Minibinder replacements against a sigma-70 family factor

The target is a sigma-70 family RNA polymerase sigma factor from Eubacteriales, possibly a single domain of the full protein.

Target sequence: MYEDYEDYIAHYSKDLTRLCISLCGNVSDADDLFQETWYKAIKNFSKYKKDRPFDKWLFAICVNTYKDNLRLSYNKKRYLFRTEEEEKAFLNSVTYGEHEQAEEYLQLHRAIATLSKKLRITLTLFYFKDYTVKEISEILNIPEGTVKSRLNTARRIIKRRLENEK

The site is mostly helical and mixes nonpolar patches with charged side chains. The starting design is a 66-residue minibinder that lays two helices across it.

Starting sequence: MSLAKRISALYYAFLFMFLYRILYADDADDPEAREEYRKAREEADAFLDEVDEYFKKRARRRFRRR

A model of the two together, with the target as the first chain:
Amino acid sequence: MYEDYEDYIAHYSKDLTRLCISLCGNVSDADDLFQETWYKAIKNFSKYKKDRPFDKWLFAICVNTYKDNLRLSYNKKRYLFRTEEEEKAFLNSVTYGEHEQAEEYLQLHRAIATLSKKLRITLTLFYFKDYTVKEISEILNIPEGTVKSRLNTARRIIKRRLENEK
Amino acid sequence: MSLAKRISALYYAFLFMFLYRILYADDADDPEAREEYRKAREEADAFLDEVDEYFKKRARRRFRRR
């Protein structure tokens, strides 16, 4: 069975790009995740069940690929920044043009980075990608109640850290 | 213009959208916060298009063959 993968890439690439940036927070890692996700999707296309939405299948591959990358990068992977120099450079780039809220945004980055991988991925899908609880449940293959519980826990941890950082 | 700078602006816009949804949810009728969210969303979408064209172009060349 012959498939034209160029049309799939053209149709779904923007949503995947948003997911990769949201998970990785930097261009290099997001580009690598994007390319690897498509490689795996094409390689395993015969396993795609056409009664399932393609975007949900693709995004599940993306999230699982991201998780695997975190495991392989044993104890070195930070949510957004690999070094304090990258963090400082990002902070400088955010504050240059328009806002004097750079420290608050940095504190938010740090708070998100302290979440467990499960909490951070769930939070990212909900707030940075604007997925519904139902969509997240389908992408992660977990109950909606678990999605809601993770979101509540993540929000509580972040708010507590932001309050303590004042 | 540097792609890294554009990604930083996109990430900044996402952080503000996140801040709006978590911290301003109890004050959802603040029109200034709503406008800041709308502007950040529009800026993020514009940078997303540019980043997507870059990622997509590389993927299409890589997986187009045969």

Every structure and binding outcome described here is computed rather than measured. Each mutant is made from the working design, the best one so far, and its replacements are carried forward only where stated.

The first mutant is S8R/A59L. Binder S8, in helix 1, rests on target F90, while A59, in helix 2, meets target I9, F34 and Q35. When introduced into this binder, the pair has no appreciable effect on predicted binding. R8 stays on F90, and L59 also reaches target Y2 and W38. Binder F63 loses W38, however, so the leucine may simply redistribute the packing.

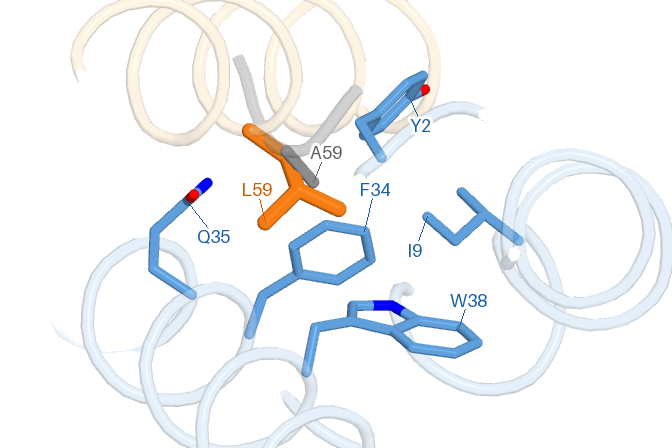
A59L beside target Y2, I9, F34, Q35 and W38, with the old side chain gray, the new one orange and target residues blue. Dashes in these pictures mark polar contacts in a single prediction; the text counts only contacts that most of the models share.

R66N changes the binder's last residue, which has no lasting contact with the target. The model says the interface is about as strong as before. N66 is also unengaged, which probably explains why the lost charge matters little.

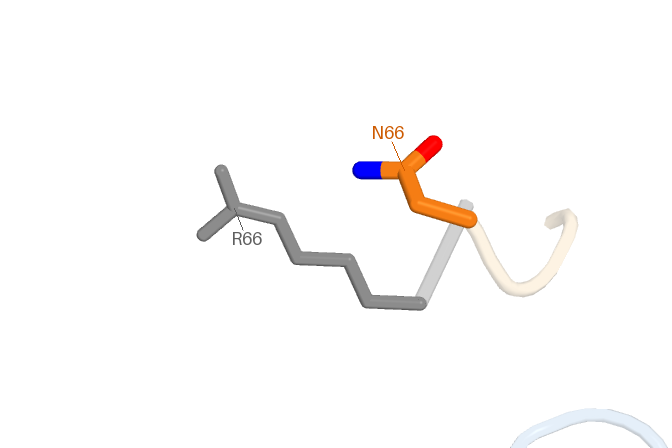
R66N, with the old binder laid onto the new pose and no target residue close enough to draw.

L10S/D49A replaces a leucine lying against target I21 and an aspartate paired with target K14. Binding is evaluated for this mutant, and the prediction is that it neither helps nor hurts. Neither new residue holds a contact, but binder F47 now meets target I21 and V27, perhaps standing in for the leucine.

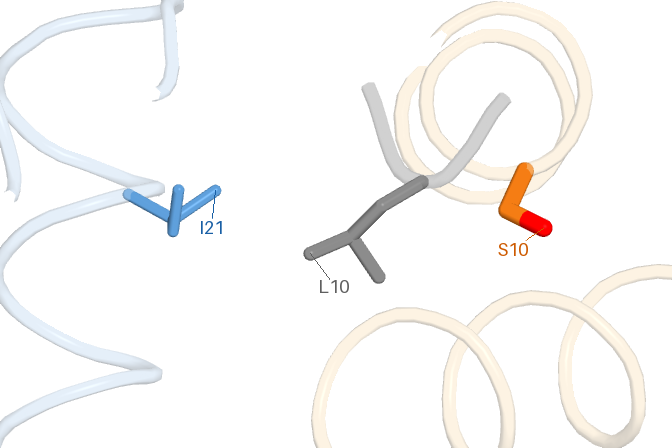
L10S beside target I21.

In D45P/R60A, binder D45 starts with a salt bridge to target R18, and R60 with one to target E6 plus a contact with I9. As modeled, the pair appears to impair binding severely. No reliable pose emerges, so new contacts cannot be described. Proline lacks a backbone amide hydrogen and may disrupt helix 2, but that effect cannot be separated from the loss of the salt bridges.

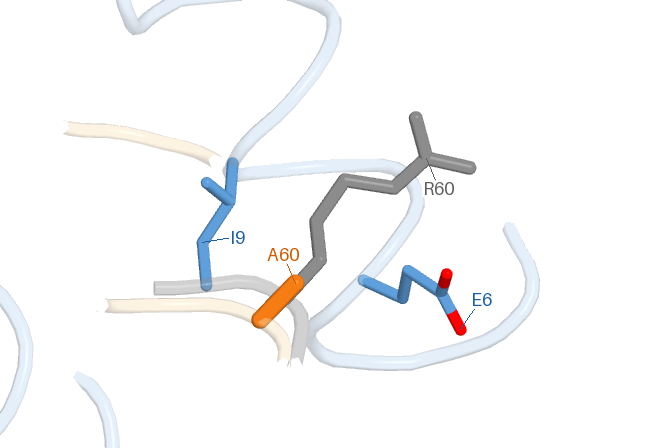
R60A beside target E6 and I9.

Y12H/F14A alters a tyrosine resting on target V94 and Y105 and a phenylalanine that only grazes target R18, S22 and F128. If it goes ahead, the working design is expected to be roughly matched as a binder. A14 has no stable partner, while H12 meets target I21 and G25 and hydrogen-bonds to the I21 backbone. These gains may offset binder F18 losing target I112 and F128.

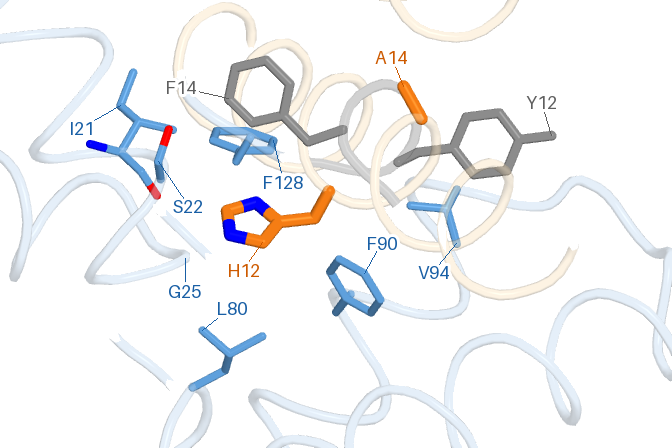
Y12H/F14A among target I21, S22, G25, L80, F90, V94 and F128.

Next is Y11E/A59F. Binder Y11 sits among target G25, L80 and F90 and hydrogen-bonds to H109, and A59 meets target I9, F34 and Q35. Introduced together, the replacements leave predicted binding essentially unchanged. E11 moves to target N26 and V27, hydrogen-bonding to the V27 backbone, and F59 reaches target W38, Y39 and I42. The added aromatic packing may balance what the tyrosine supplied.

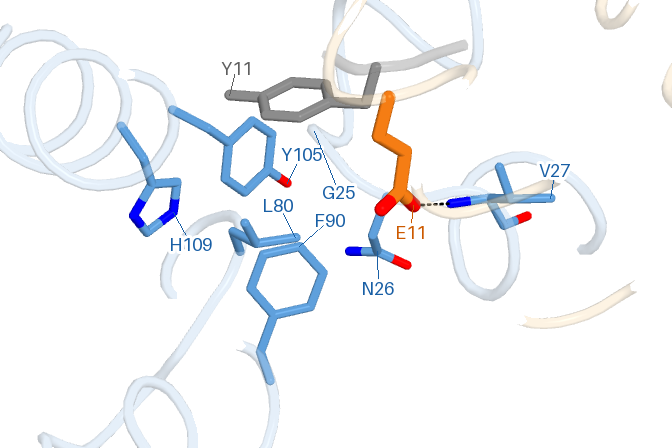
Y11E among target G25, N26, V27, L80, F90, Y105 and H109.

Y12A removes the ring that lies on target V94 and Y105. The model says this strengthens the interface, and the mutant becomes the working design. A12 still touches both residues. Binder F14 gains target I21, binder L15 gains target Y105, and binder D45 pairs with target K14, while binder R41 no longer sits close to the like charge of target R18. A small side chain here probably lets the helices settle into a better fit.

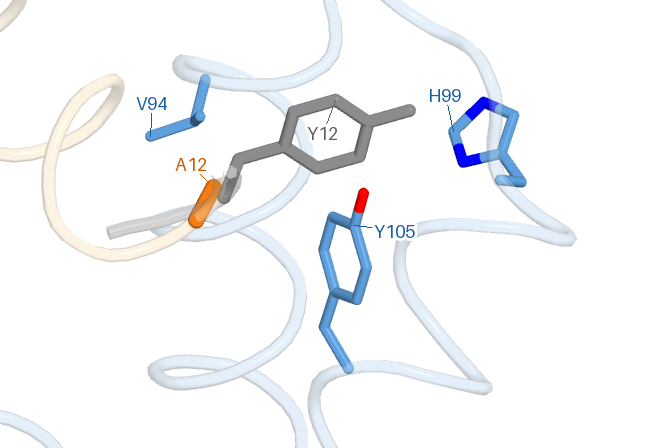
Y12A beside target V94, H99 and Y105.

S8M/A13I changes the serine on target F90 and an alanine with no regular target partner. Evaluated in the model, the pair helps binding, and both replacements are kept. M8 spreads across target N26, F81, E86, A89 and F90, whereas I13 stays unengaged. A flexible, nonpolar methionine plausibly suits this partly aromatic patch better than serine or the earlier arginine, although neither replacement is tested alone.

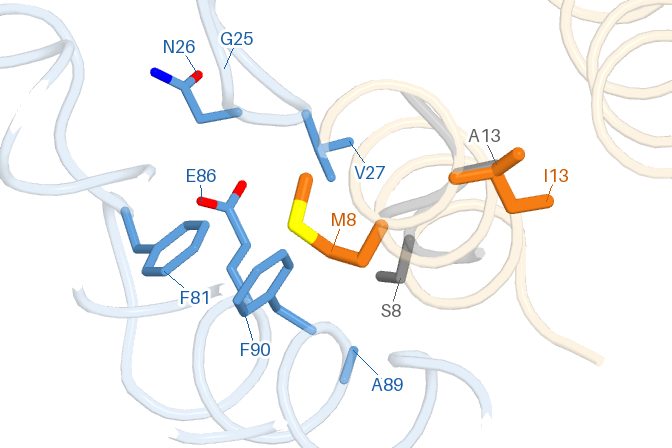
S8M/A13I with target G25, N26, V27, F81, E86, A89 and F90.

In Y11I/A44Y, binder Y11 starts against target G25 and F90, with hydrogen bonds to Y79 and H109, and A44 has no persistent contact. The modeled pair appears to impair binding greatly. I11 lies on target L80 and F81, and Y44 only brushes target I21, S22 and F128. Either the lost hydrogen bonds or the added bulk at binder position 44 could be responsible.

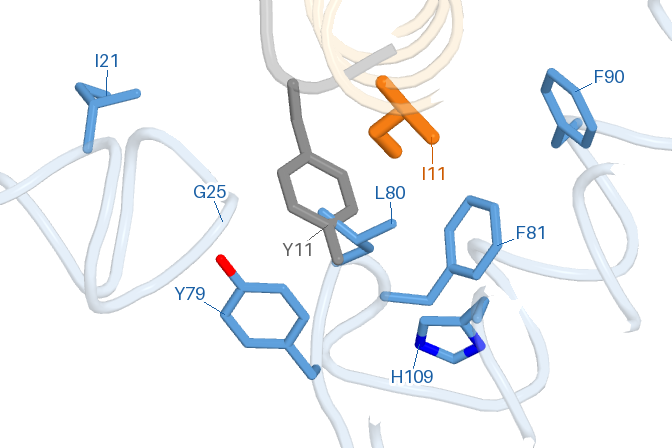
Y11I among target I21, G25, Y79, L80, F81, F90 and H109.

Y11I/F18I replaces the same tyrosine along with binder F18, which is nested among target L108, I112, L123, Y127, F128 and I158. If it goes ahead, the mutant is predicted to bind about as well as the working design. I11 touches target I21, G25, N26 and F90, and I18 retains target L108, Y127 and F128. Smaller nonpolar residues seem adequate at both positions, which points to A44Y as the previous mutant's problem.

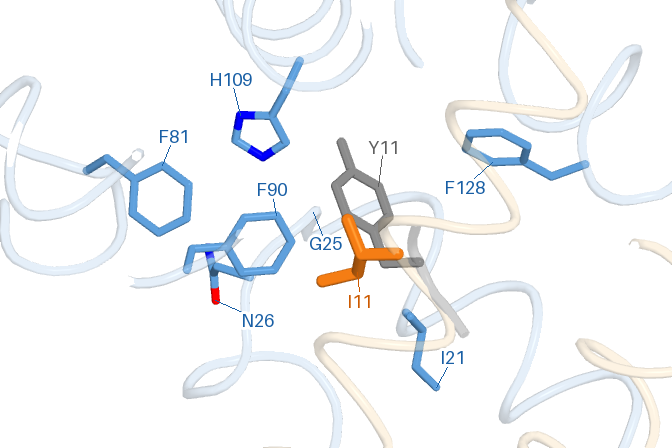
Y11I among target I21, G25, N26, F81, F90, H109 and F128.

D27H/R65L changes a loop aspartate with no settled contact and an arginine that skims target Y2. When introduced, the pair makes no real difference to computed binding. H27 remains free, and L65 lies on target Y5 and I9. Packing so near the end of the chain may be too loose to add much.

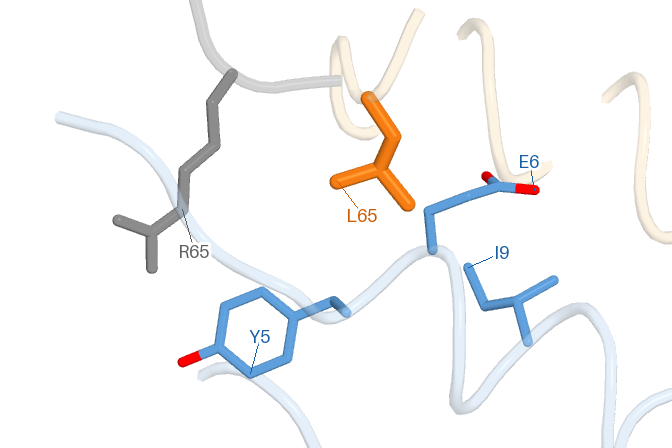
R65L beside target Y5, E6 and I9, with the old binder laid onto the new pose.

In I7R/K56R, binder I7 starts on target I21 and V27, and K56 on target S13. The model says the pair weakens the interface sharply. R56 keeps S13, but R7 keeps only V27, and binder Y11 loses its hydrogen bond to target Y79. Since lysine to arginine is conservative, the likelier cause is the charge that R7 brings to a nonpolar patch, though it is not isolated.

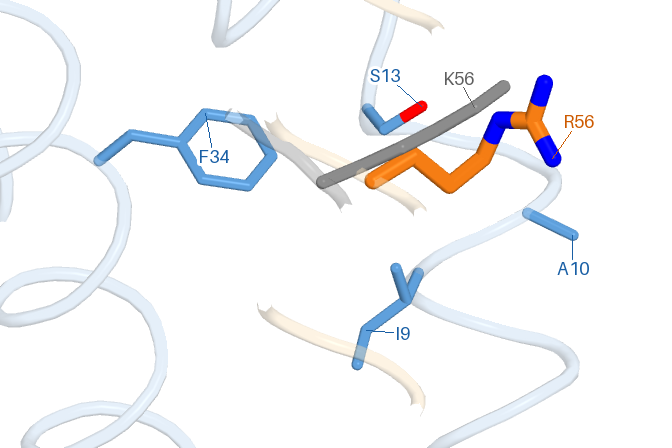
K56R beside target I9, A10, S13 and F34.

R21K/V51F/D52A spans both helices. Binder R21 engages target Y127 and D130, V51 touches target T17, and D52 hydrogen-bonds to target S13, T17 and the K14 backbone. On evaluation, the combination hurts predicted binding badly. K21 preserves the arginine's interactions, but F51 scarcely reaches T17 and A52 merely touches K14. Losing the aspartate's hydrogen bonds is the most plausible cause, though a poorly fitting F51 may contribute.

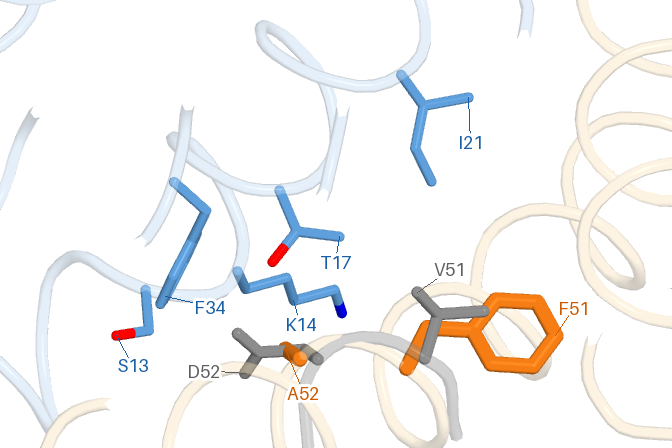
V51F/D52A with target S13, K14, T17, I21 and F34.

I7V/F63L/R65L replaces the isoleucine on target I21 and V27, a phenylalanine on target W38, Y39 and I42, and the arginine near target Y2. As modeled, it appears to enhance binding, and all three replacements enter the working design. V7 keeps both partners, L63 meets target Y2, Y39 and I42, and L65 has no stable contact. Binder L3, I13 and V51 gain target V27, Y96 and I21, respectively. Slightly smaller side chains at 7 and 63 may seat the binder better, but the credit cannot be divided.

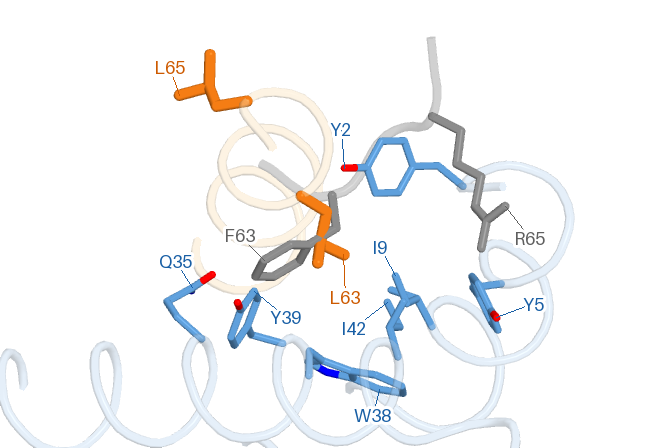
F63L/R65L with target Y2, Y5, I9, Q35, W38, Y39 and I42.

In K5E/Y11V, binder K5 starts on target A89, and Y11 on target I21, G25 and F90 with a hydrogen bond to H109. If the pair goes ahead, the working design is expected to be about equaled. E5 stays on A89 despite the reversed charge, and V11 keeps G25 and F90. This again suggests that the bond to H109 is dispensable.

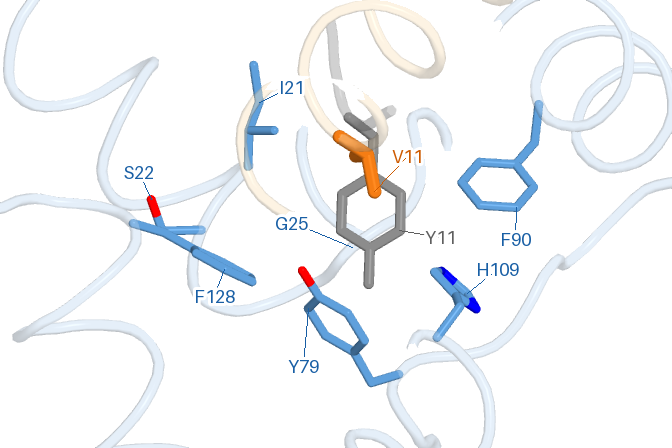
Y11V among target I21, S22, G25, Y79, F90, H109 and F128.

A44Y alone enlarges a helix 2 alanine that makes no consistent target contact. When introduced into this binder, it strongly impairs predicted binding. Y44 lies against target R18, while binder M8, Y11 and I13 lose target A89, F90 and Y96, respectively. The ring probably cannot fit without shifting the binder, which could also explain the Y11I/A44Y result.

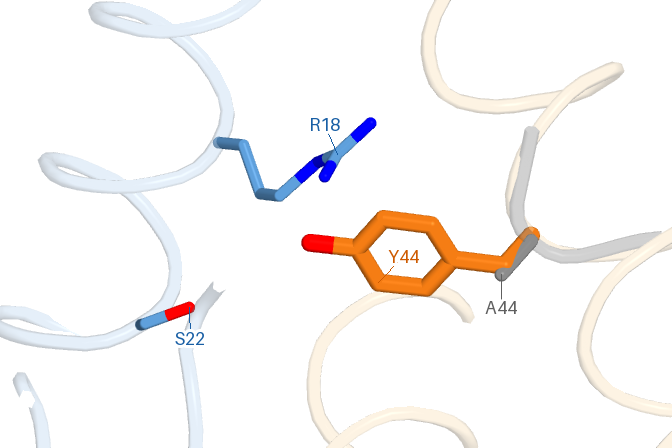
A44Y beside target R18 and S22.

I22L reshapes a helix 1 side chain that leans on target R155. The model says the interface keeps about the same strength. L22 extends to target I158 and K159 as well, and binder Y11 regains its hydrogen bond to target Y79. The contacts do not explain why these additions bring no benefit.

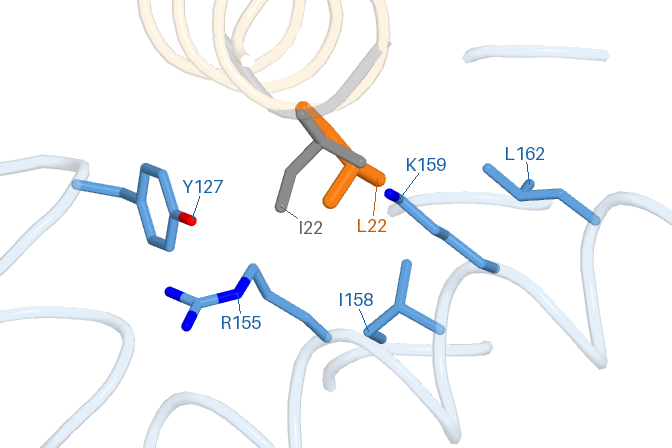
I22L among target Y127, R155, I158, K159 and L162.

R6L/Y11I changes an arginine with no regular target partner and the tyrosine on target I21, G25, F90 and H109. Binding is evaluated in the model, where the pair neither helps nor hurts. L6 remains unengaged, and I11 keeps I21 and G25. A new hydrogen bond from the backbone of binder A9 to target S93 may make up for some of the lost contact.

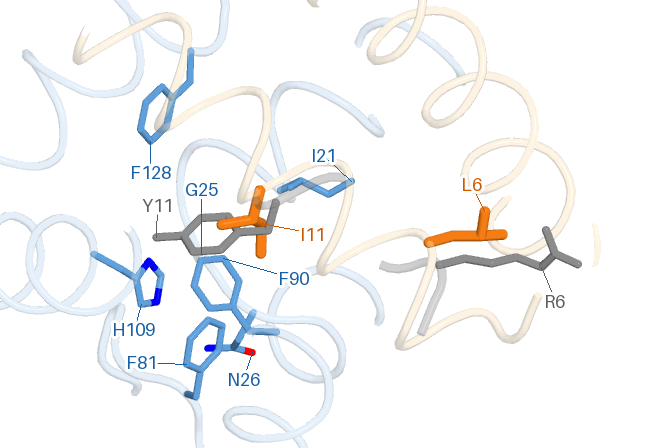
R6L/Y11I with target I21, G25, N26, F81, F90, H109 and F128.

The best design overall is I7V/S8M/Y12A/A13I/F63L/R65L. It is predicted to bind far better than the starting design, and its interface is modeled with confidence.

Final sequence: MSLAKRVMALYAIFLFMFLYRILYADDADDPEAREEYRKAREEADAFLDEVDEYFKKRARRRLRLR

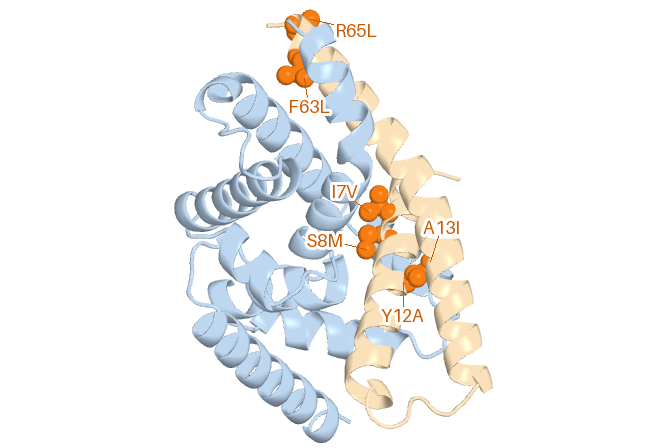
The final complex, with the target pale blue, the binder pale orange and side chains that differ from the start as orange spheres.

Against this target, the predictions favor a nonpolar face on helix 1 with carefully sized side chains. That means a compact aliphatic residue at binder position 7 for target I21 and V27, alanine at 12, and methionine at 8 for target F81 and F90, the last tested only alongside isoleucine at 13. Binder L15 and F18 cover the patch around target L108 and F128, with a positive residue at 21 pairing with target D130. Position 11 touches much of the target yet accepts isoleucine, valine or glutamate in the combinations tried.

On helix 2, the predictions favor keeping binder D52 for its hydrogen bonds to target S13, K14 and T17, and a small residue at 44. Binder L48, V51, F55 and L63 supply nonpolar packing, and D45 and R60 complement target K14 and E6. The clearest thing to avoid is bulk at binder position 44. Charge at 7, proline within helix 2 and removal of D52 also look costly in the models, though each is seen only with other replacements. Extra contacts alone do not reliably improve predicted binding, and a smaller side chain that lets its neighbors fit can do more.